The starting design is a helical minibinder of 70 residues that rests its first and third helices against a DUF4352 domain-containing protein from Sanguibacter.

Target sequence: MAVQPRTRRSLGTAAALALLLTLGACGDDPETLEHVTVSASVTDPDTSQTTTVHGYVPDLALPAGTTLEVPLDDPVILAVDVTVAVGPDRGFSVRPSDFTLRTSSGDSVAALTSVNRALEDESLWPLLEVGSGSTLRGWLAFPVERGSVDGATLVAARPESMTVEGRGSLEAATFEVALEPAG

Starting binder sequence: DEILDEMREAFVRLHSRGEVTAENLIQEIRRIGRKFADRPDDFERAVEKFLDYLEFQEIDVEEIRREFFD

Here is the predicted structure of the unmutated complex.
């Protein structure tokens, strides 16, 4: 009588039970990450690119020695969990550098990839380049003042390009998702 | 982690071609394992992290896990 050592059904059940046990029995992760759910998306009607924000961690620790373009008094990483779906247009890729964070004060903060190892250490897998016709999930890192997520907006940029359907150019545009907690 | 980076680069190449399958991922992981044959503990740790990444992408890793850990 093997106790179902096969993992198909048991993995699903065990995963659910492990999640419950992790939340209730194992106590807190020593680094205690606060995950905030956001369930919002935006679609570029011209390219069908869809950016979905699943949530964020507002205050991941900034690794020592990180170079910042703008000095901050109390710097943290605002980490944002996104799924990016890119339409099947050839040669059109979406990269982390296409994303900025706009704070409520109007500042724009570029995504920072030099801290991707710190994301991975927390099992926050960084967003990779998303090619045409593809969909990938990943985390973006933005160096901000602690607490800056209130009223912040994720901005996906699309560069100007030529259209193939025999007319004009596809204009540069931005597409926005407010980082509003769900619920 | 240099070894995990190789695996993610292989994933990006396969993904860009629409060729993400368990078979193709296993072949890439084996190629990388041969490249880093002198660091077997680092390789195993990288595979574990890479499978976590694939699960994060909602890719079924059961066949790959069996190949490297059963």
């Amino acid at each position: 009588m093997a106790v179902q050592p096969r993992t198909r059904r048991s993995l699903g059940t065990a995963a659910a039970l492990a999640l419950l046990l992790t939340l209730g029995a194992c106590g807190d992760d020593p680094e205690t990450l606060e995950h905030v759910t956001v369930s919002a998306s935006v679609t570029d009607p011209d390219t069908s690119q869809t950016t979905t924000v699943h949530g964020y961690v507002p205050d991941l620790a900034l690794p020592a020695g990180t170079t910042l373009e703008v000095p901050l008094d109390d710097p943290v990483i605002l980490a944002v969990d996104v799924t990016v779906a890119v339409g099947p247009d050839r040669g059109f890729s979406v990269r982390p550098s296409d994303f900025t964070l706009r704070t409520s004060s109007g500042d724009s903060v570029a995504a920072l990839t030099s801290v991707n190892r710190a994301l991975e250490d927390e099992s926050l897998w960084p967003l990779l380049e998303v090619g045409s016709g593809s969909t990938l999930r990943g985390w973006l890192a933005f160096p901000v003042e602690r607490g800056s997520v209130d009223g912040a907006t994720l901005v996906a940029a699309r560069p100007e390009s030529m259209t193939v359907e025999g007319r004009g150019s596809l204009e540069a545009a931005t597409f926005e998702v407010a980082l509003e907690p769900a619920g | 982690d240099e070894i995990l980076d190789e695996m993610r680069e292989a994933f990006v190449r396969l993904h860009s071609r629409g060729e993400v399958t368990a078979e193709n991922l296993i072949q890439e992981i084996r190629r990388i394992g041969r490249k880093f044959a002198d660091r077997p503990d680092d390789f195993e740790r990288a595979v574990e992290k890479f499978l976590d990444y694939l699960e994060f992408q909602e890719i079924d890793v059961e066949e790959i896990r069996r190949e490297f850990f059963d």

On helix 1, the binder's D5 and R8 form salt bridges with target R117 and E120, while F11, V12 and H15 cover the patch around target L128 and L136. Helix 3 gathers around target W125, with the binder's F56 also reaching target R137, G138 and W139. Every structure and outcome here comes from a computer prediction, and none was measured in the lab. Each step changes the binder and is compared with the parent, the best design up to that point.

What does H15V do on helix 1? Predicted binding is improved, and this design becomes the parent. Histidine hydrogen-bonded to target S134 and the backbone of T135, whereas valine keeps only the packing against target S134 and L136. The binder shifts, gaining a salt bridge from its E58 to target R137 and losing some packing by its D52 and Y53. A compact nonpolar side chain may let the helix settle more favorably.

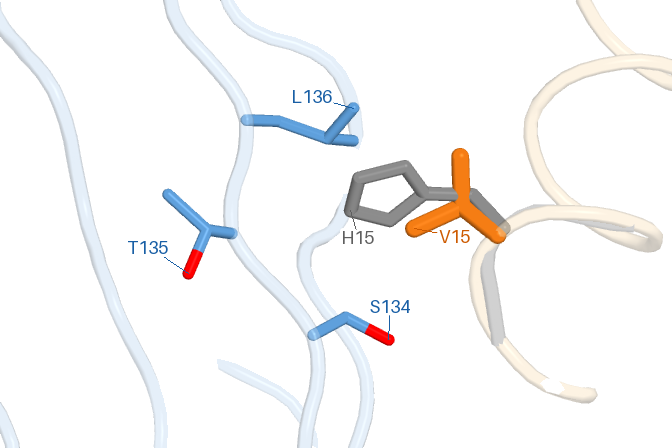
H15V beside target S134, T135 and L136, with the old binder laid onto the new pose, the old side chain gray, the new one orange and target residues blue. In every panel, a dashed line is a polar contact in that particular model; the description keeps to bonds found in a majority of the models.

How does L4N fare, near the start of helix 1? It is predicted to be harmful, so leucine stays. L4 lies against target W125 in the parent, but asparagine finds no lasting contact, probably because a polar amide covers an aromatic ring poorly. The binder also moves, trading the salt bridge from its E58 to target R137 for one from its K49 to target E120.

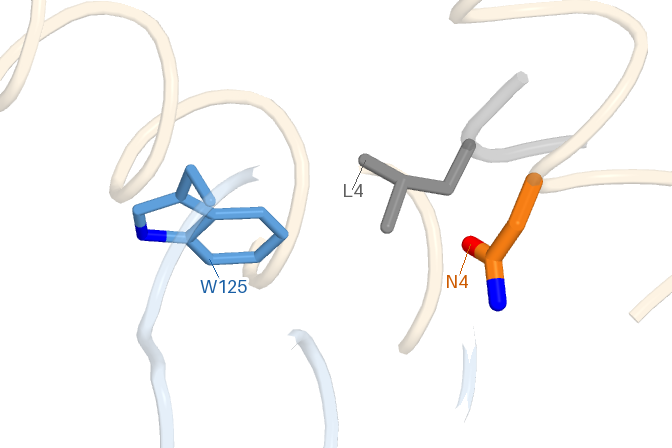
L4N with target W125.

What about D1W, at the binder's N-terminus? Predicted affinity decreases, and the change is dropped. Both side chains only graze target R117, so the contacts do not explain the loss.

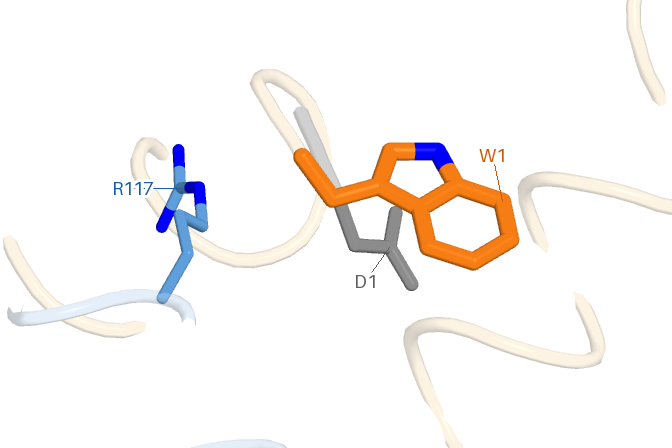
D1W with target R117.

What happens with S16E/K49R, one change on each contacting helix? The pair is predicted to bind better and becomes the parent. K49 had only a faint contact with target W125. In the adjusted pose, arginine lies against that ring and hydrogen-bonds to the backbone of target E120, two jobs that suit its flat, hydrogen-donating tip. E16 brushes target G131 and S134, where serine brushed just S134. This step cannot divide the credit between the changes.

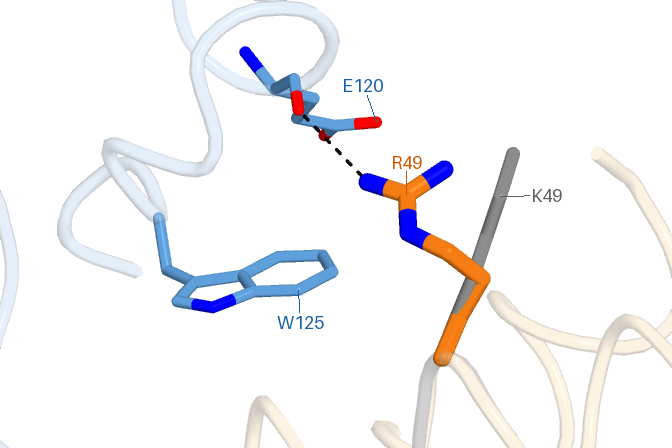
K49R with target E120 and W125, the old binder laid onto the new pose.

What comes of Y53F on helix 3? Predicted binding is essentially unchanged, and tyrosine stays. Phenylalanine still packs against target W125 and, with a shift in pose, reaches target L128 too. The hydroxyl appears dispensable.

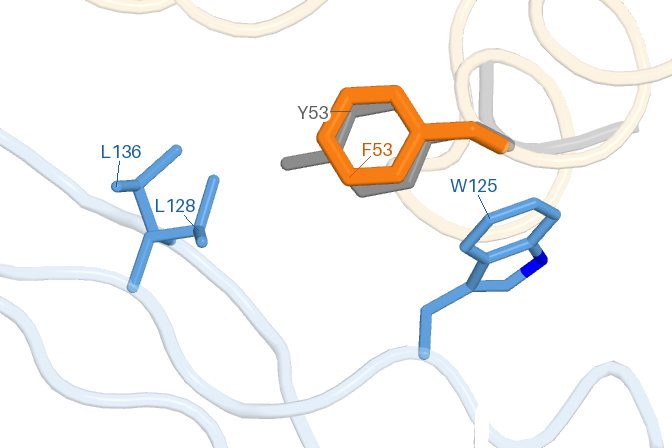
Y53F with target W125, L128 and L136.

How does Q57H/F69W turn out? The predicted effect is strongly negative, and neither change is kept. Histidine touches target L136 and R137 but lacks glutamine's hydrogen bond to the R137 backbone. On helix 4, W69 loses the faint contact that F69 had with target A2. As the binder moves, its F11 leaves target L136 and its V15 leaves target S134. The missing hydrogen bond is a plausible cause, though neither change is tested alone.

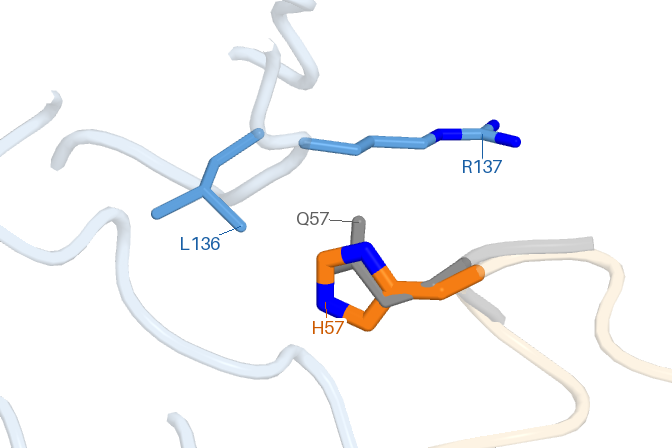
Q57H with target L136 and R137.

What does F56R do on helix 3? Predicted affinity decreases sharply, so phenylalanine stays. Its ring spans target W125, R137, G138 and W139. In a shifted pose, arginine keeps the W125 contact and forms a salt bridge with target D81, but gives up the other packing and brings positive charge close to target R137. The salt bridge apparently cannot make up for that.

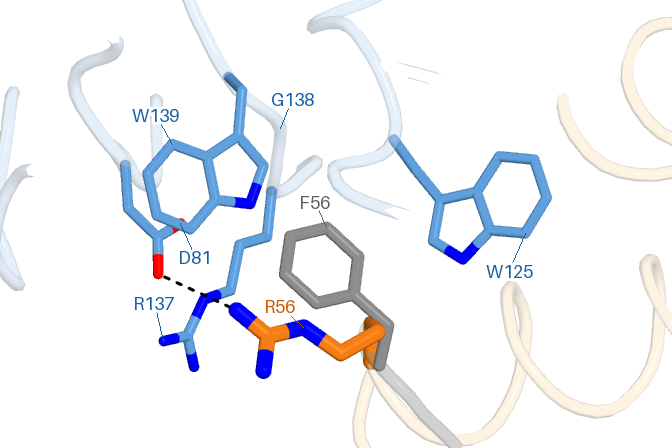
F56R with target D81, W125, R137, G138 and W139.

What is the effect of R8Q/Y53F? The pair is predicted to be harmless but no help, and the parent stands. Glutamine gives up the salt bridge to target E120 and merely skims target E120, W125 and L128, while F53 again packs against the last two. Since Y53F alone was neutral, this salt bridge seems to matter little.

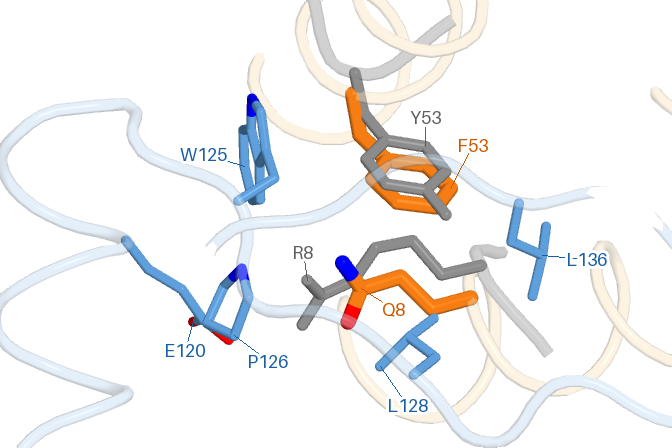
R8Q/Y53F with target E120, W125, P126, L128 and L136.

What about R65E, a charge reversal on helix 4? Predicted affinity holds about level, and arginine stays. The contact moves from target R6 to target P5, suggesting that this edge of the interface is indifferent to the charge.

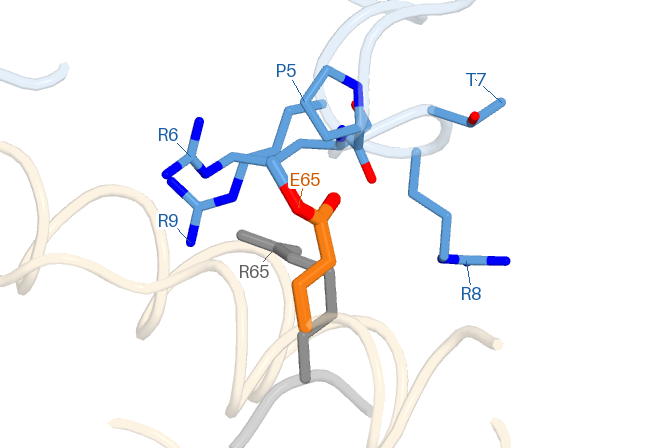
R65E with target P5, R6, T7, R8 and R9.

How does E62K fare on the same helix? It is predicted to bind about as well as the parent and is not adopted. The pose moves, but neither side chain has a lasting contact with the target.

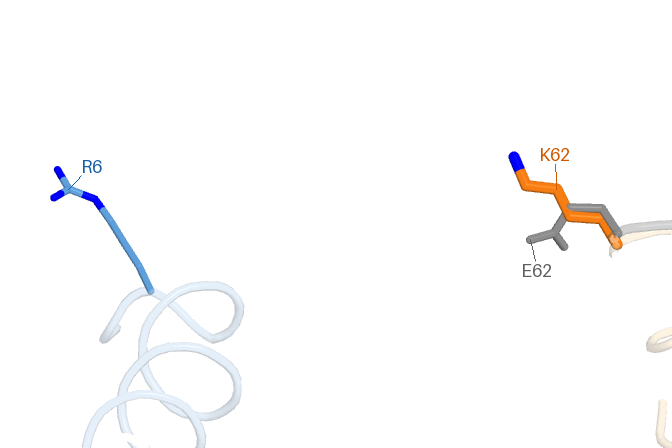
E62K with target R6.

What happens with I29V/Y53F, on helices 2 and 3? The predicted effect is neutral, leaving the parent in place. Position 29 makes no consistent target contact with either side chain. F53 adds target L128 to its W125 contact and the binder's F56 picks up target D81, yet the extra packing brings no clear predicted gain.

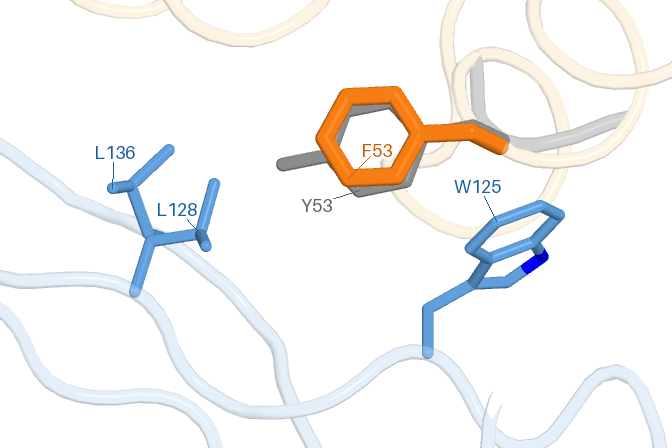
Y53F with target W125, L128 and L136.

What comes of Q27R/Y53F? Predicted binding is about the same, so neither change carries forward. Position 27, on helix 2, does not engage the target before or after. The pose shifts, and F53 once more touches target W125 and L128.

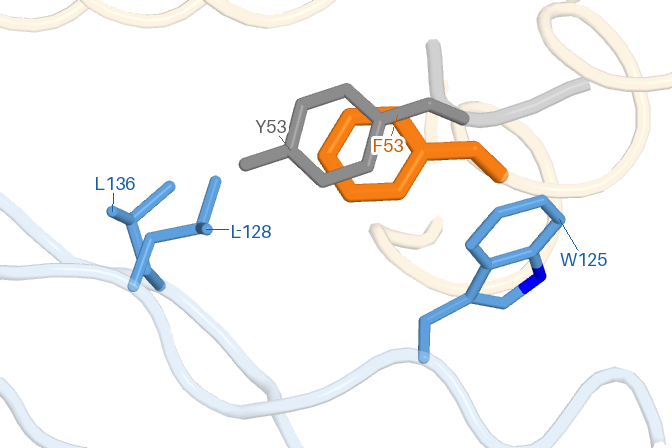
Y53F with target W125, L128 and L136.

What does F56M do? It is predicted to be very harmful and is discarded. The binder shifts, and methionine holds on to target W125 and R137 but misses G138 and W139. Being nonpolar is apparently not enough here, and a broad, flat ring probably fills the site better than a flexible chain.

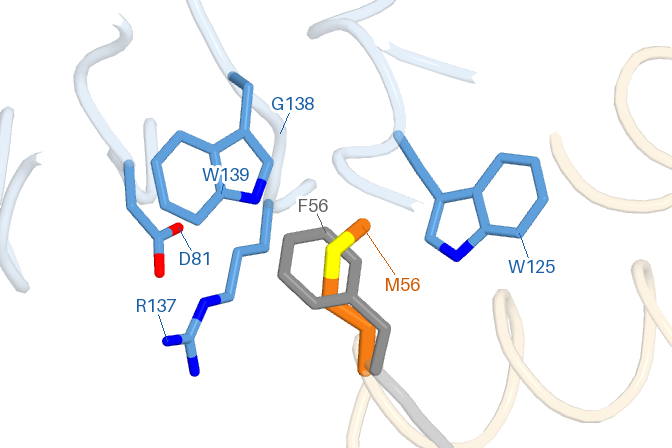
F56M with target D81, W125, R137, G138 and W139.

How does E16V turn out on helix 1? Predicted binding is greatly reduced, and glutamate stays. Both side chains only brush target G131 and S134, so direct contacts do not account for the result. The pose shifts, and valine may suit this exposed helical position less well than the polar serine or glutamate.

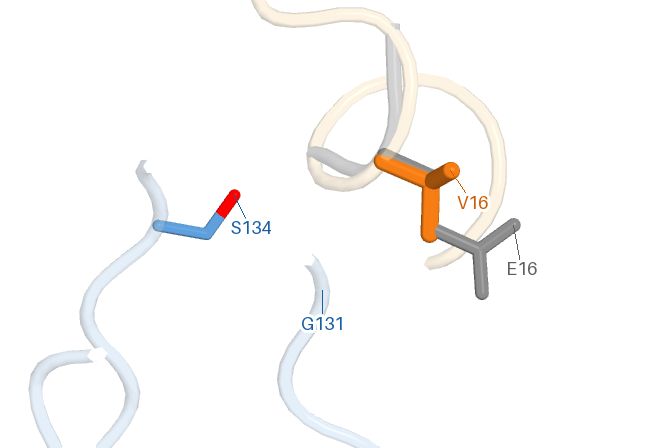
E16V with target G131 and S134, the old binder laid onto the new pose.

What is the effect of V15S/F56V? The pair is predicted to bind worse and is not kept. Serine swaps the packing against target S134 and L136 for a hydrogen bond to S134. V56, like methionine, reaches target W125 and R137 but not G138 or W139. The binder shifts, bringing its E16 against target G131. Lost packing at either position could explain the decline, though not why it is milder than with F56M.

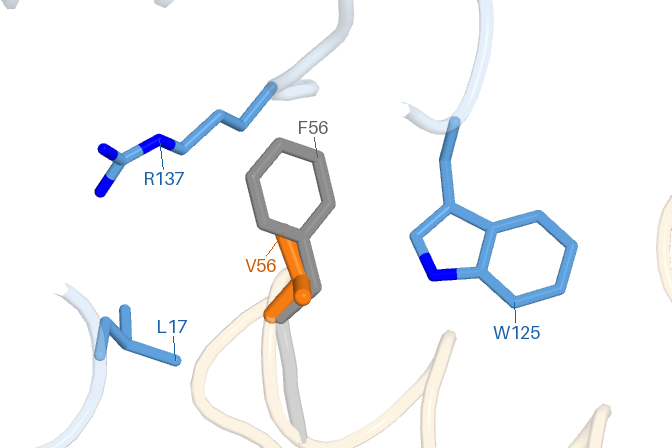
F56V with target L17, W125 and R137, the old binder laid onto the new pose.

The best design overall carries H15V/S16E/K49R. It is predicted to bind far better than the starting design, and its interface is modelled with confidence.

Final binder sequence: DEILDEMREAFVRLVERGEVTAENLIQEIRRIGRKFADRPDDFERAVERFLDYLEFQEIDVEEIRREFFD

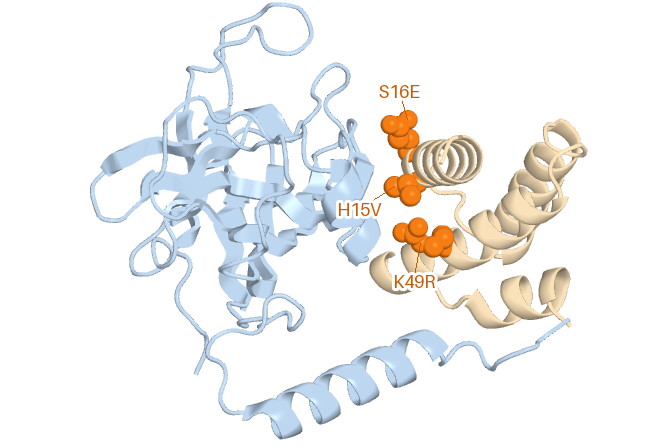
The final complex, with the target pale blue, the binder pale orange and the side chains that differ from the start shown as orange spheres.

The predictions favor a binder that surrounds target W125, using leucine at position 4, arginine at 49, tyrosine or phenylalanine at 53, and above all phenylalanine at 56, which also covers target R137, G138 and W139. Along helix 1, nonpolar F11, V12 and a compact V15 cover target L128 and L136, with glutamate preferred next door at 16. The binder's R49 and Q57 hydrogen-bond to the target backbone at E120 and R137, though neither is tested alone, and its E58 pairs with target R137. Binder positions 8, 27, 29, 62 and 65 tolerate the changes tried.

The predictions argue against asparagine at 4, tryptophan at 1, valine at 16, the Q57H/F69W pair and the non-aromatic replacements tried at 56. Where a new hydrogen bond or salt bridge comes at the cost of packing at 15 or 56, they favor keeping the packing.